Biochemist: What are the two sequences?

Structural biologist: The target is the flagellar brake protein YcgR from an unclassified Roseateles, possibly just one domain of it: MSEPRPPRTLKSRAVNAGEFRVDSPPEIHALLEELVRTQARLQLSTPEGAGLQTRLWSVDSAGGVLSLDAGSDRDALAPLLASAELTALAYLDNIRLQFDLDGLVLVSDDSDACLRAELPRLIYRFQRRQAYRVQPTTSLYPVVSLRHPAIADMHLRLRVLDVSAGGLALLLPRDVPPIEPGLVLAGVVVELDRDSRFEVQLRLQHIGAPGPQGSQIGCQFVELSPMAARALHVYIDQTQKRRRLLAKR

The starting binder is a nanobody: QVQLVESGGGLVQAGGSLRLSCAASGRTISDYTMGWFRQAPGKEREFVAVVSSSGGSTDYAHSVKGRFTISRDNAKNTVYLQMNSLKPEDTAVYYCAVQPFYVEGGSRTYWGQGTQVTVSS

Here is the predicted structure of the unmutated complex.
Amino acid sequence: MSEPRPPRTLKSRAVNAGEFRVDSPPEIHALLEELVRTQARLQLSTPEGAGLQTRLWSVDSAGGVLSLDAGSDRDALAPLLASAELTALAYLDNIRLQFDLDGLVLVSDDSDACLRAELPRLIYRFQRRQAYRVQPTTSLYPVVSLRHPAIADMHLRLRVLDVSAGGLALLLPRDVPPIEPGLVLAGVVVELDRDSRFEVQLRLQHIGAPGPQGSQIGCQFVELSPMAARALHVYIDQTQKRRRLLAKR
Amino acid sequence: QVQLVESGGGLVQAGGSLRLSCAASGRTISDYTMGWFRQAPGKEREFVAVVSSSGGSTDYAHSVKGRFTISRDNAKNTVYLQMNSLKPEDTAVYYCAVQPFYVEGGSRTYWGQGTQVTVSS
């Protein structure tokens, strides 16, 4: 009843995908060569749920092809080879790379086999959000509401000091009884702004030294729903952009 | 507009006991969470114990758990702290506190003037 509106699909909220597009051939080649150089794990998947964990062996920009490790389980290859759509996912440090593979074939001779596919013309490059923290730009939001775990009739509405994809820091006022580290707090409501809220469990990780306004408590989200994770991602991106604009003024 | 008056402090030898009382006036405390905090010289005020408005739930700082007991008598508008097996580390000014049922940002806790507890070794 308190939800402001039915959510549209979270994928429709992946606004401005153009910010993540890499379609320059030299830049695409450089990213792919880095995957080869680091021997990064590459997860292939089909819309039907079939998958293969592999790695990129070579990039031939002049020939317009890639080669990949075929592995030893040839039965696992059949769904991938039969699929009209194939998506690759890999990580380079704090960067997530995603691209489609076309024309996947198994190339074999008497002693060796590999997978070959067309060079992608587009790679999506996403910053890994779990390690990035943003500070709110207003004092009104975000806020967190919870019952004190030790005192049944004490309801807390706490100021959020920073937010990341994996957790948040809260301000526990100095004259509120402390909350023990290690506890999982159920029934916690996070309000990111006037229009975005979700319920979640928080694990209390640590309590900082008391300051003039209270103690900073660091919390980790316990199993975010897909909708909550998307709302959080949007909030972090928008707040990061807003803070950069304020800093340049 | 509540006033809190603590009593029962004093000088005691290590291993001894004291019972602190906090008499409230100006408002009934039956709807409020009540607590005890303490402040040692040169340190920040720290949590000691808390009791819900009904008395149905309590919590204690780790350093006093098993030695201290908080209780309340809503009919007498009074909160108690029984302190047993006292240690020199318990030396501090002890403050009674009234907290609102709903804590939101700048909600104000009311404090008493405090009572000194000194534990000699």

Numbering runs sequentially along each chain, without an antibody scheme. All the structures and outcomes here are model predictions, and none has been checked by experiment.

Biochemist: Where does the nanobody sit?

Structural biologist: On a short target strand, H155 to R157, and two loop stretches, A150 to M154 and R174 to P178. The binder's CDR3 pairs with the strand backbone to backbone, CDR1 and CDR2 meet the first stretch, and framework residues lie against the second.

Biochemist: The first step is V103I, in CDR3. How does it fare?

Structural biologist: It comes out ahead in the prediction and becomes the working design. The binder's V103 hydrogen-bonds through its backbone to the target's H155 and R157 and rests against L156. Isoleucine keeps all that and also reaches the target's M154 and V176. Its extra carbon probably fills hydrophobic space that valine leaves open.

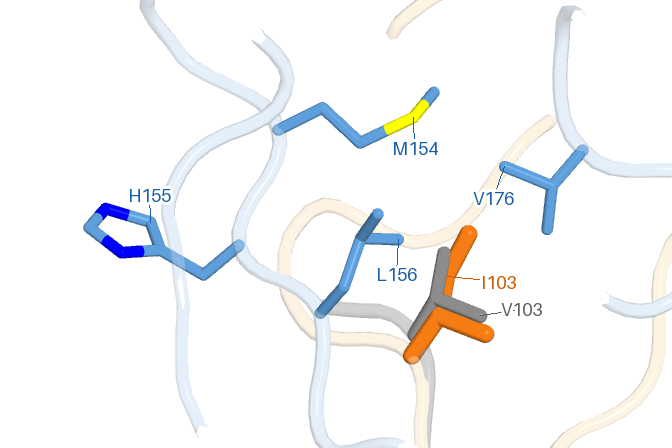
V103I with target residues M154, H155, L156 and V176; in these close-ups the old side chain is gray, the new one orange and the target blue. Throughout, dashed lines are the polar contacts of just the one model drawn; the text counts only contacts that most of the models share.

Biochemist: What about T58S in CDR2 together with Y102N in CDR3?

Structural biologist: That pair falls far behind in the prediction, so it is dropped. The binder's T58 only grazes the target's I151, while Y102 lies against the target's H155. The variant has no reliable modelled pose, so I can't describe new contacts or divide the blame between the swaps.

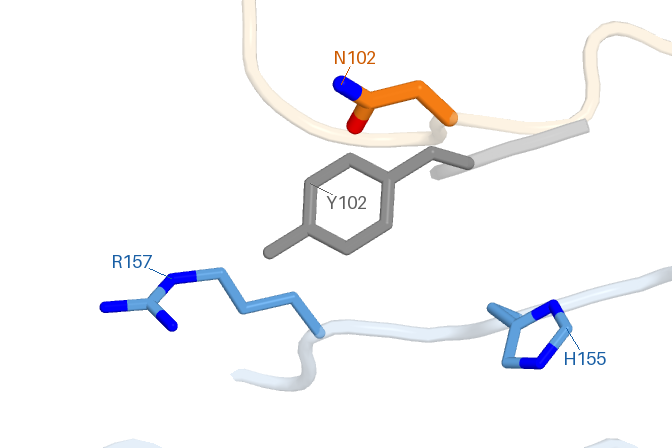
Y102N with the target's H155 and R157.

Biochemist: And S53A with S57I, both in CDR2?

Structural biologist: Expect a much weaker binder; neither swap is kept. The binder's S53 hydrogen-bonds to the target's D153 through both backbone and side chain, and S57 brushes target residues A150 to A152. The variant can't be placed with confidence. Alanine lacks the hydroxyl and isoleucine may crowd the loop, so either could be responsible.

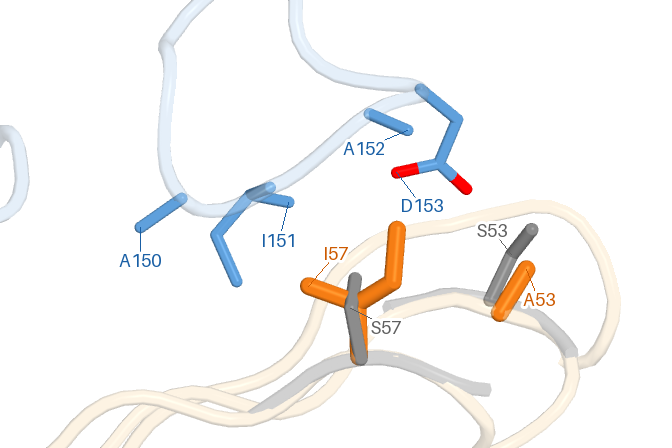
S57I and S53A laid onto the earlier design's pose, with the target's A150, I151, A152 and D153.

Biochemist: Suppose CDR3 takes Y102D and E104D.

Structural biologist: The prediction puts that far behind, and the working design stays. The binder's Y102 sits against the target's H155, and E104 forms a salt bridge with the target's R157. One swap replaces a ring with a small charged group and the other shortens an acid. With no trustworthy pose, this step alone can't separate them.

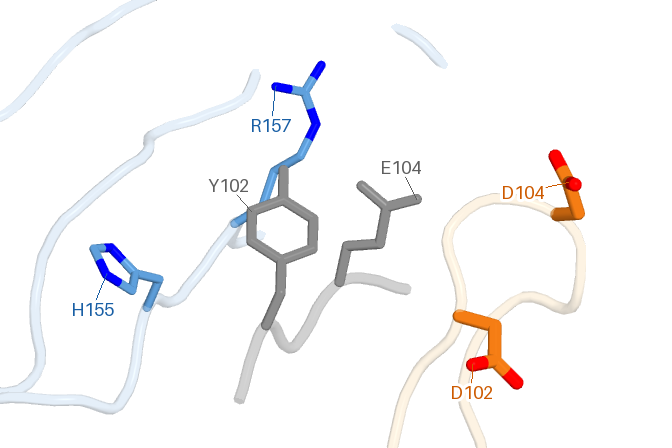
E104D and Y102D laid onto the earlier design's pose, with the target's H155 and R157.

Biochemist: What does S52T do on its own, in CDR2?

Structural biologist: It is expected to bind much more weakly and is discarded. The binder's S52 has only glancing contact with the target's I151 and D153, and the threonine variant finds no dependable pose. Such light contacts don't explain the loss. Perhaps an added methyl doesn't fit there, or it disturbs the shape of CDR2.

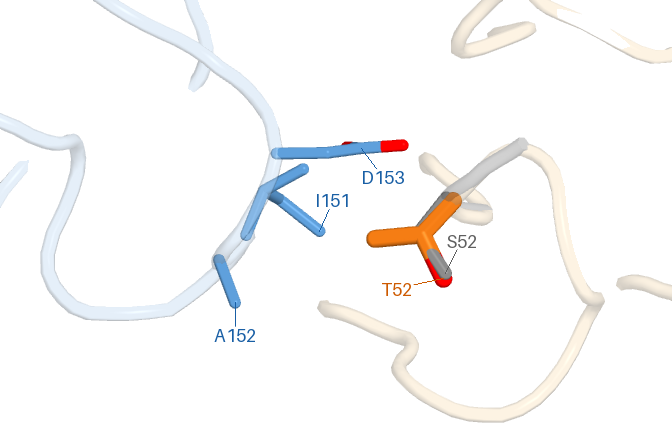
S52T laid onto the earlier design's pose, with the target's I151, A152 and D153.

Biochemist: Next door, then, S53Y?

Structural biologist: It comes out behind in the prediction, so serine stays. Tyrosine has a hydroxyl too, but at the far end of a large ring, where it is unlikely to reproduce serine's hydrogen bond to the target's D153. That is inference, since the variant's placement is uncertain.

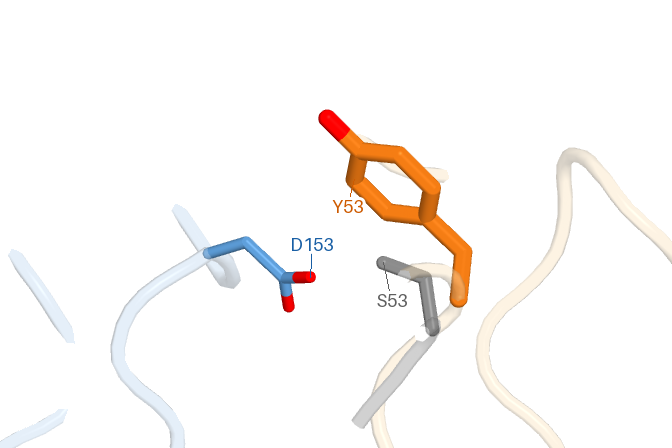
S53Y with the target's D153.

Biochemist: And S53L at the same CDR2 position?

Structural biologist: A weaker binder is expected here too, and we leave it. Leucine's side chain can't donate a hydrogen bond to the target's D153, and again the pose is unresolved. Alanine, tyrosine and leucine all remove a short hydroxyl side chain, which suggests that this aspartate favors one, though alanine appears only in a pair.

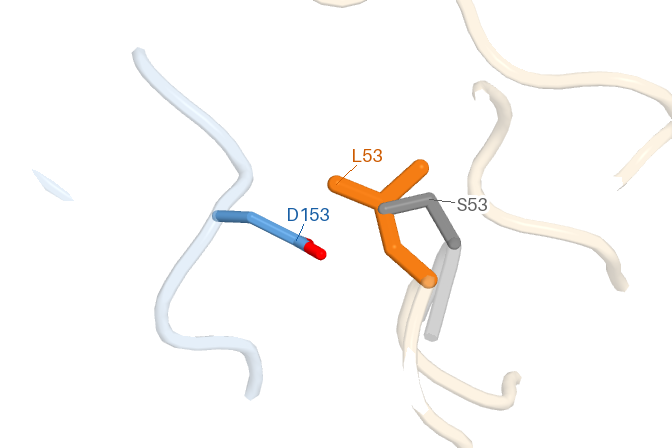
S53L with the target's D153.

Biochemist: Over in CDR1, what happens with T33I?

Structural biologist: It comes out far ahead in the prediction and joins I103 in the working design. The binder's T33 hydrogen-bonds to the target's D153 and touches M154. Isoleucine gives up that bond but nestles against the target's I151, D153 and M154, while the binder's Q99 loses its contact with M154. Covering the hydrophobic I151 and M154 seems to be worth more than the bond, perhaps because the binder's S53 still offers D153 a partner.

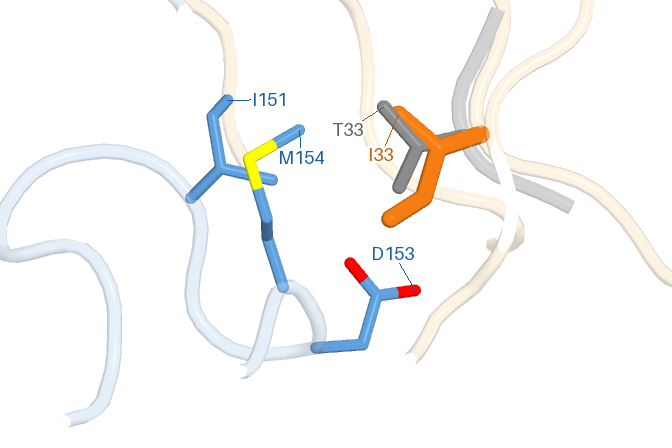
T33I with the target's I151, D153 and M154.

Biochemist: How about T58A in CDR2 with F101D in CDR3?

Structural biologist: Predicted binding is much weaker, so both are set aside. The binder's T58 skims the target's A150 and I151. F101 lies against the target's D153 and pairs with the backbone of H155. No credible pose emerges. An aspartate at 101 could repel D153, but both variants that change T58 fare badly, so I can't clear that swap.

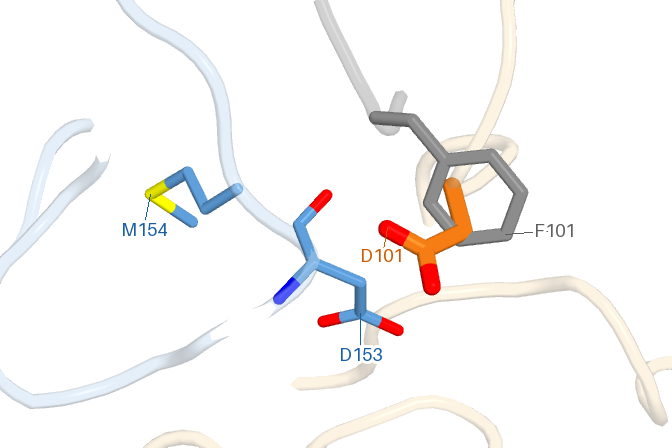
F101D laid onto the earlier design's pose, with the target's D153 and M154.

Biochemist: Back in CDR2, what does S52K give?

Structural biologist: A variant far behind in the prediction, which isn't kept. Lysine might seem a natural partner for the target's D153, which the binder's S52 brushes along with I151, yet the model can't settle on a pose. Taken with threonine, this suggests that the position has little room for anything larger than serine.

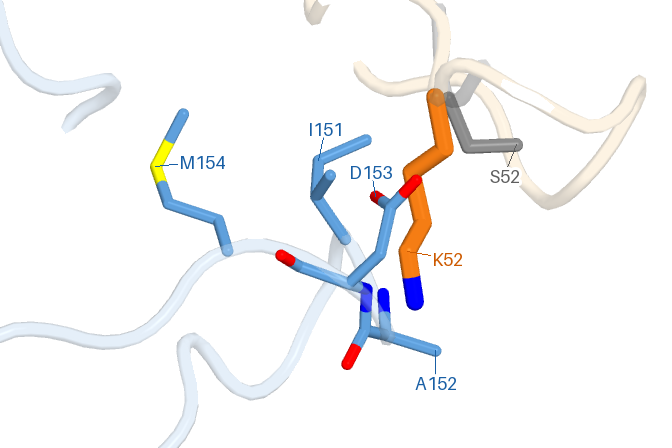
S52K laid onto the earlier design's pose, with the target's I151, A152, D153 and M154.

Biochemist: And E104D by itself, in CDR3?

Structural biologist: It comes out about level in the prediction, and the working design keeps glutamate. The shorter aspartate still touches the target's R157 but loses the salt bridge, so that bridge appears to contribute little. This points toward Y102D as the trouble in the earlier pair, although that pair predates T33I.

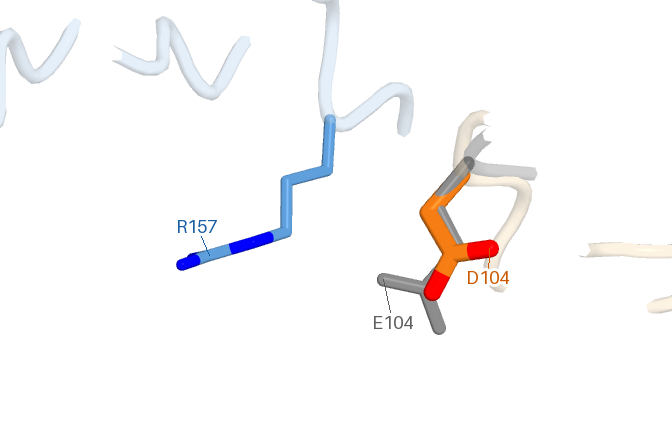
E104D with the target's R157.

Biochemist: What if S52T in CDR2 comes with S107F in CDR3?

Structural biologist: The expected result is a much weaker binder, so nothing carries forward. The binder's S52 grazes the target's I151 and D153, and S107 grazes the target's D175; the variant's pose is unreliable. S52T alone already incurs a large loss, so all we learn about phenylalanine at 107 is that it doesn't rescue it.

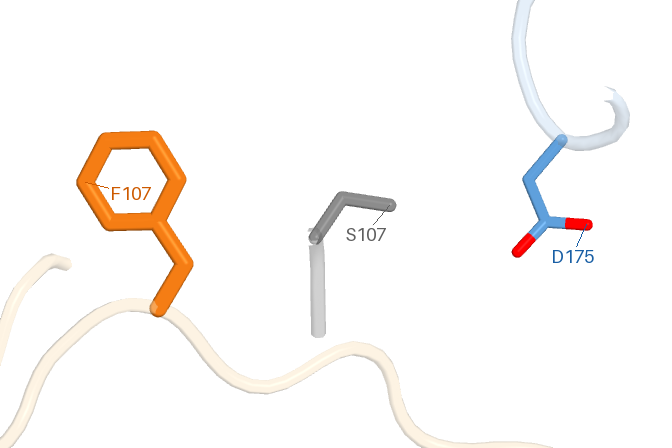
S107F laid onto the earlier design's pose, with the target's D175.

Biochemist: How does I103Y do, in CDR3?

Structural biologist: Predicted binding is essentially unchanged, and isoleucine stays. Tyrosine preserves the backbone bonds to the target's H155 and R157 and the contacts with M154, L156 and V176. It also reaches the target's D175 and hydrogen-bonds to its backbone, and the binder's Q99 regains M154. These additions bring no evident benefit. Perhaps what counts is reaching M154 and V176, which isoleucine and tyrosine do and valine doesn't.

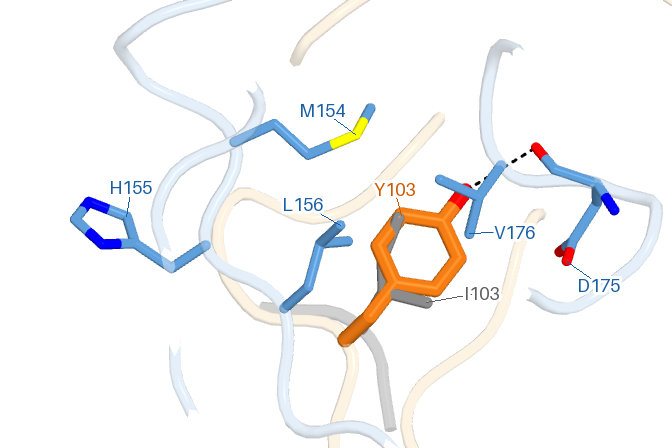
I103Y with the target's M154, H155, L156, D175 and V176.

Biochemist: And V50T, in CDR2?

Structural biologist: The prediction leaves it far behind, so valine remains. The binder's V50 sits against the target's I151 and P177, both nonpolar. Threonine is nearly the same shape, with a hydroxyl in place of a methyl. There is no convincing pose to inspect, but burying a polar group without a partner would plausibly be costly.

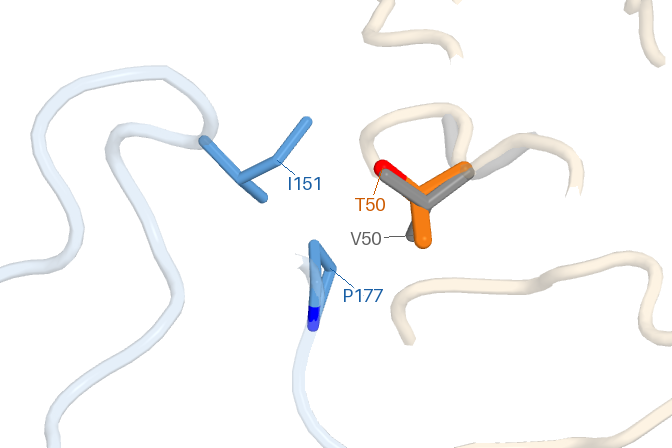
V50T laid onto the earlier design's pose, with the target's I151 and P177.

Biochemist: What about Q99F with Y102T, both in CDR3?

Structural biologist: Together they are expected to make a stronger binder, and both enter the working design. The binder's Q99 hydrogen-bonds to the backbone of the target's D175; phenylalanine instead presses against the target's M154 and P177. At 102, tyrosine's packing on the target's H155 gives way to threonine's light touch on H155 and R157. The binder's E44 and R45 also lose contacts with the target's R174, and its T109 loses a hydrogen bond to D175. Better hydrophobic packing by F99 is a plausible reason for the gain, but neither swap is isolated. A ring at 102 is evidently dispensable in this combination.

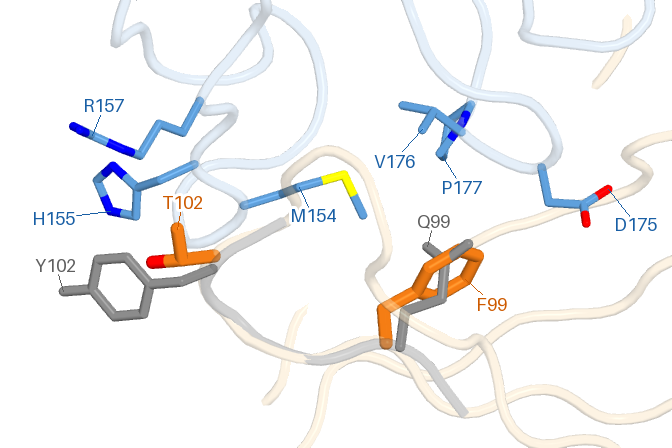
Q99F and Y102T with the target's M154, H155, R157, D175, V176 and P177.

Biochemist: Which design is best overall?

Structural biologist: The one carrying T33I, Q99F, Y102T and V103I. It comes out far ahead of the start in the prediction, with a confidently modelled interface: QVQLVESGGGLVQAGGSLRLSCAASGRTISDYIMGWFRQAPGKEREFVAVVSSSGGSTDYAHSVKGRFTISRDNAKNTVYLQMNSLKPEDTAVYYCAVFPFTIEGGSRTYWGQGTQVTVSS

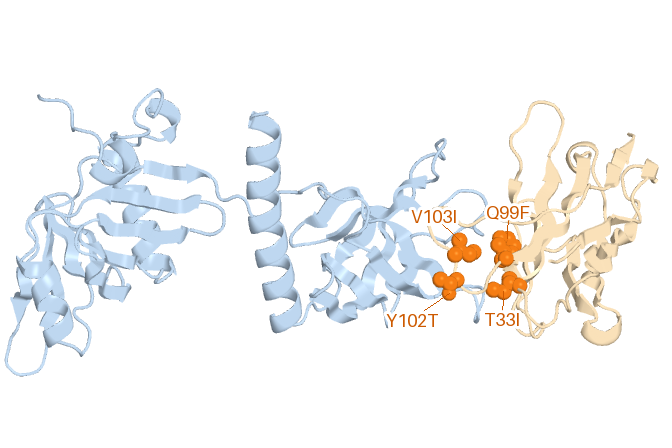
The whole final complex, with the target pale blue, the binder pale orange and the side chains that differ from the start as orange spheres.

Biochemist: So what does this target want from a binder?

Structural biologist: The predictions favor hydrophobic cover over the target's I151, M154, L156, V176 and P177. The binder supplies it with isoleucine at 33, valine at 50, phenylalanine at 99 and isoleucine or tyrosine at 103. Backbone bonds from binder positions 101 and 103 hold the target strand, and serine at 53 serves the target's D153. In the final model, framework F47 covers the target's P177 and P178, while F37, R45 and W111 meet D175, though no swap probes these. The acid at binder position 104 can be long or short.

The predictions argue against enlarging the binder's S52, replacing S53 with a bulky residue or putting a hydroxyl at 50. Aspartate at 101 or 102 looks risky too, on the weaker evidence of paired swaps. Here, an added hydrogen bond or a retained salt bridge seems to count for less than well-fitted nonpolar contact.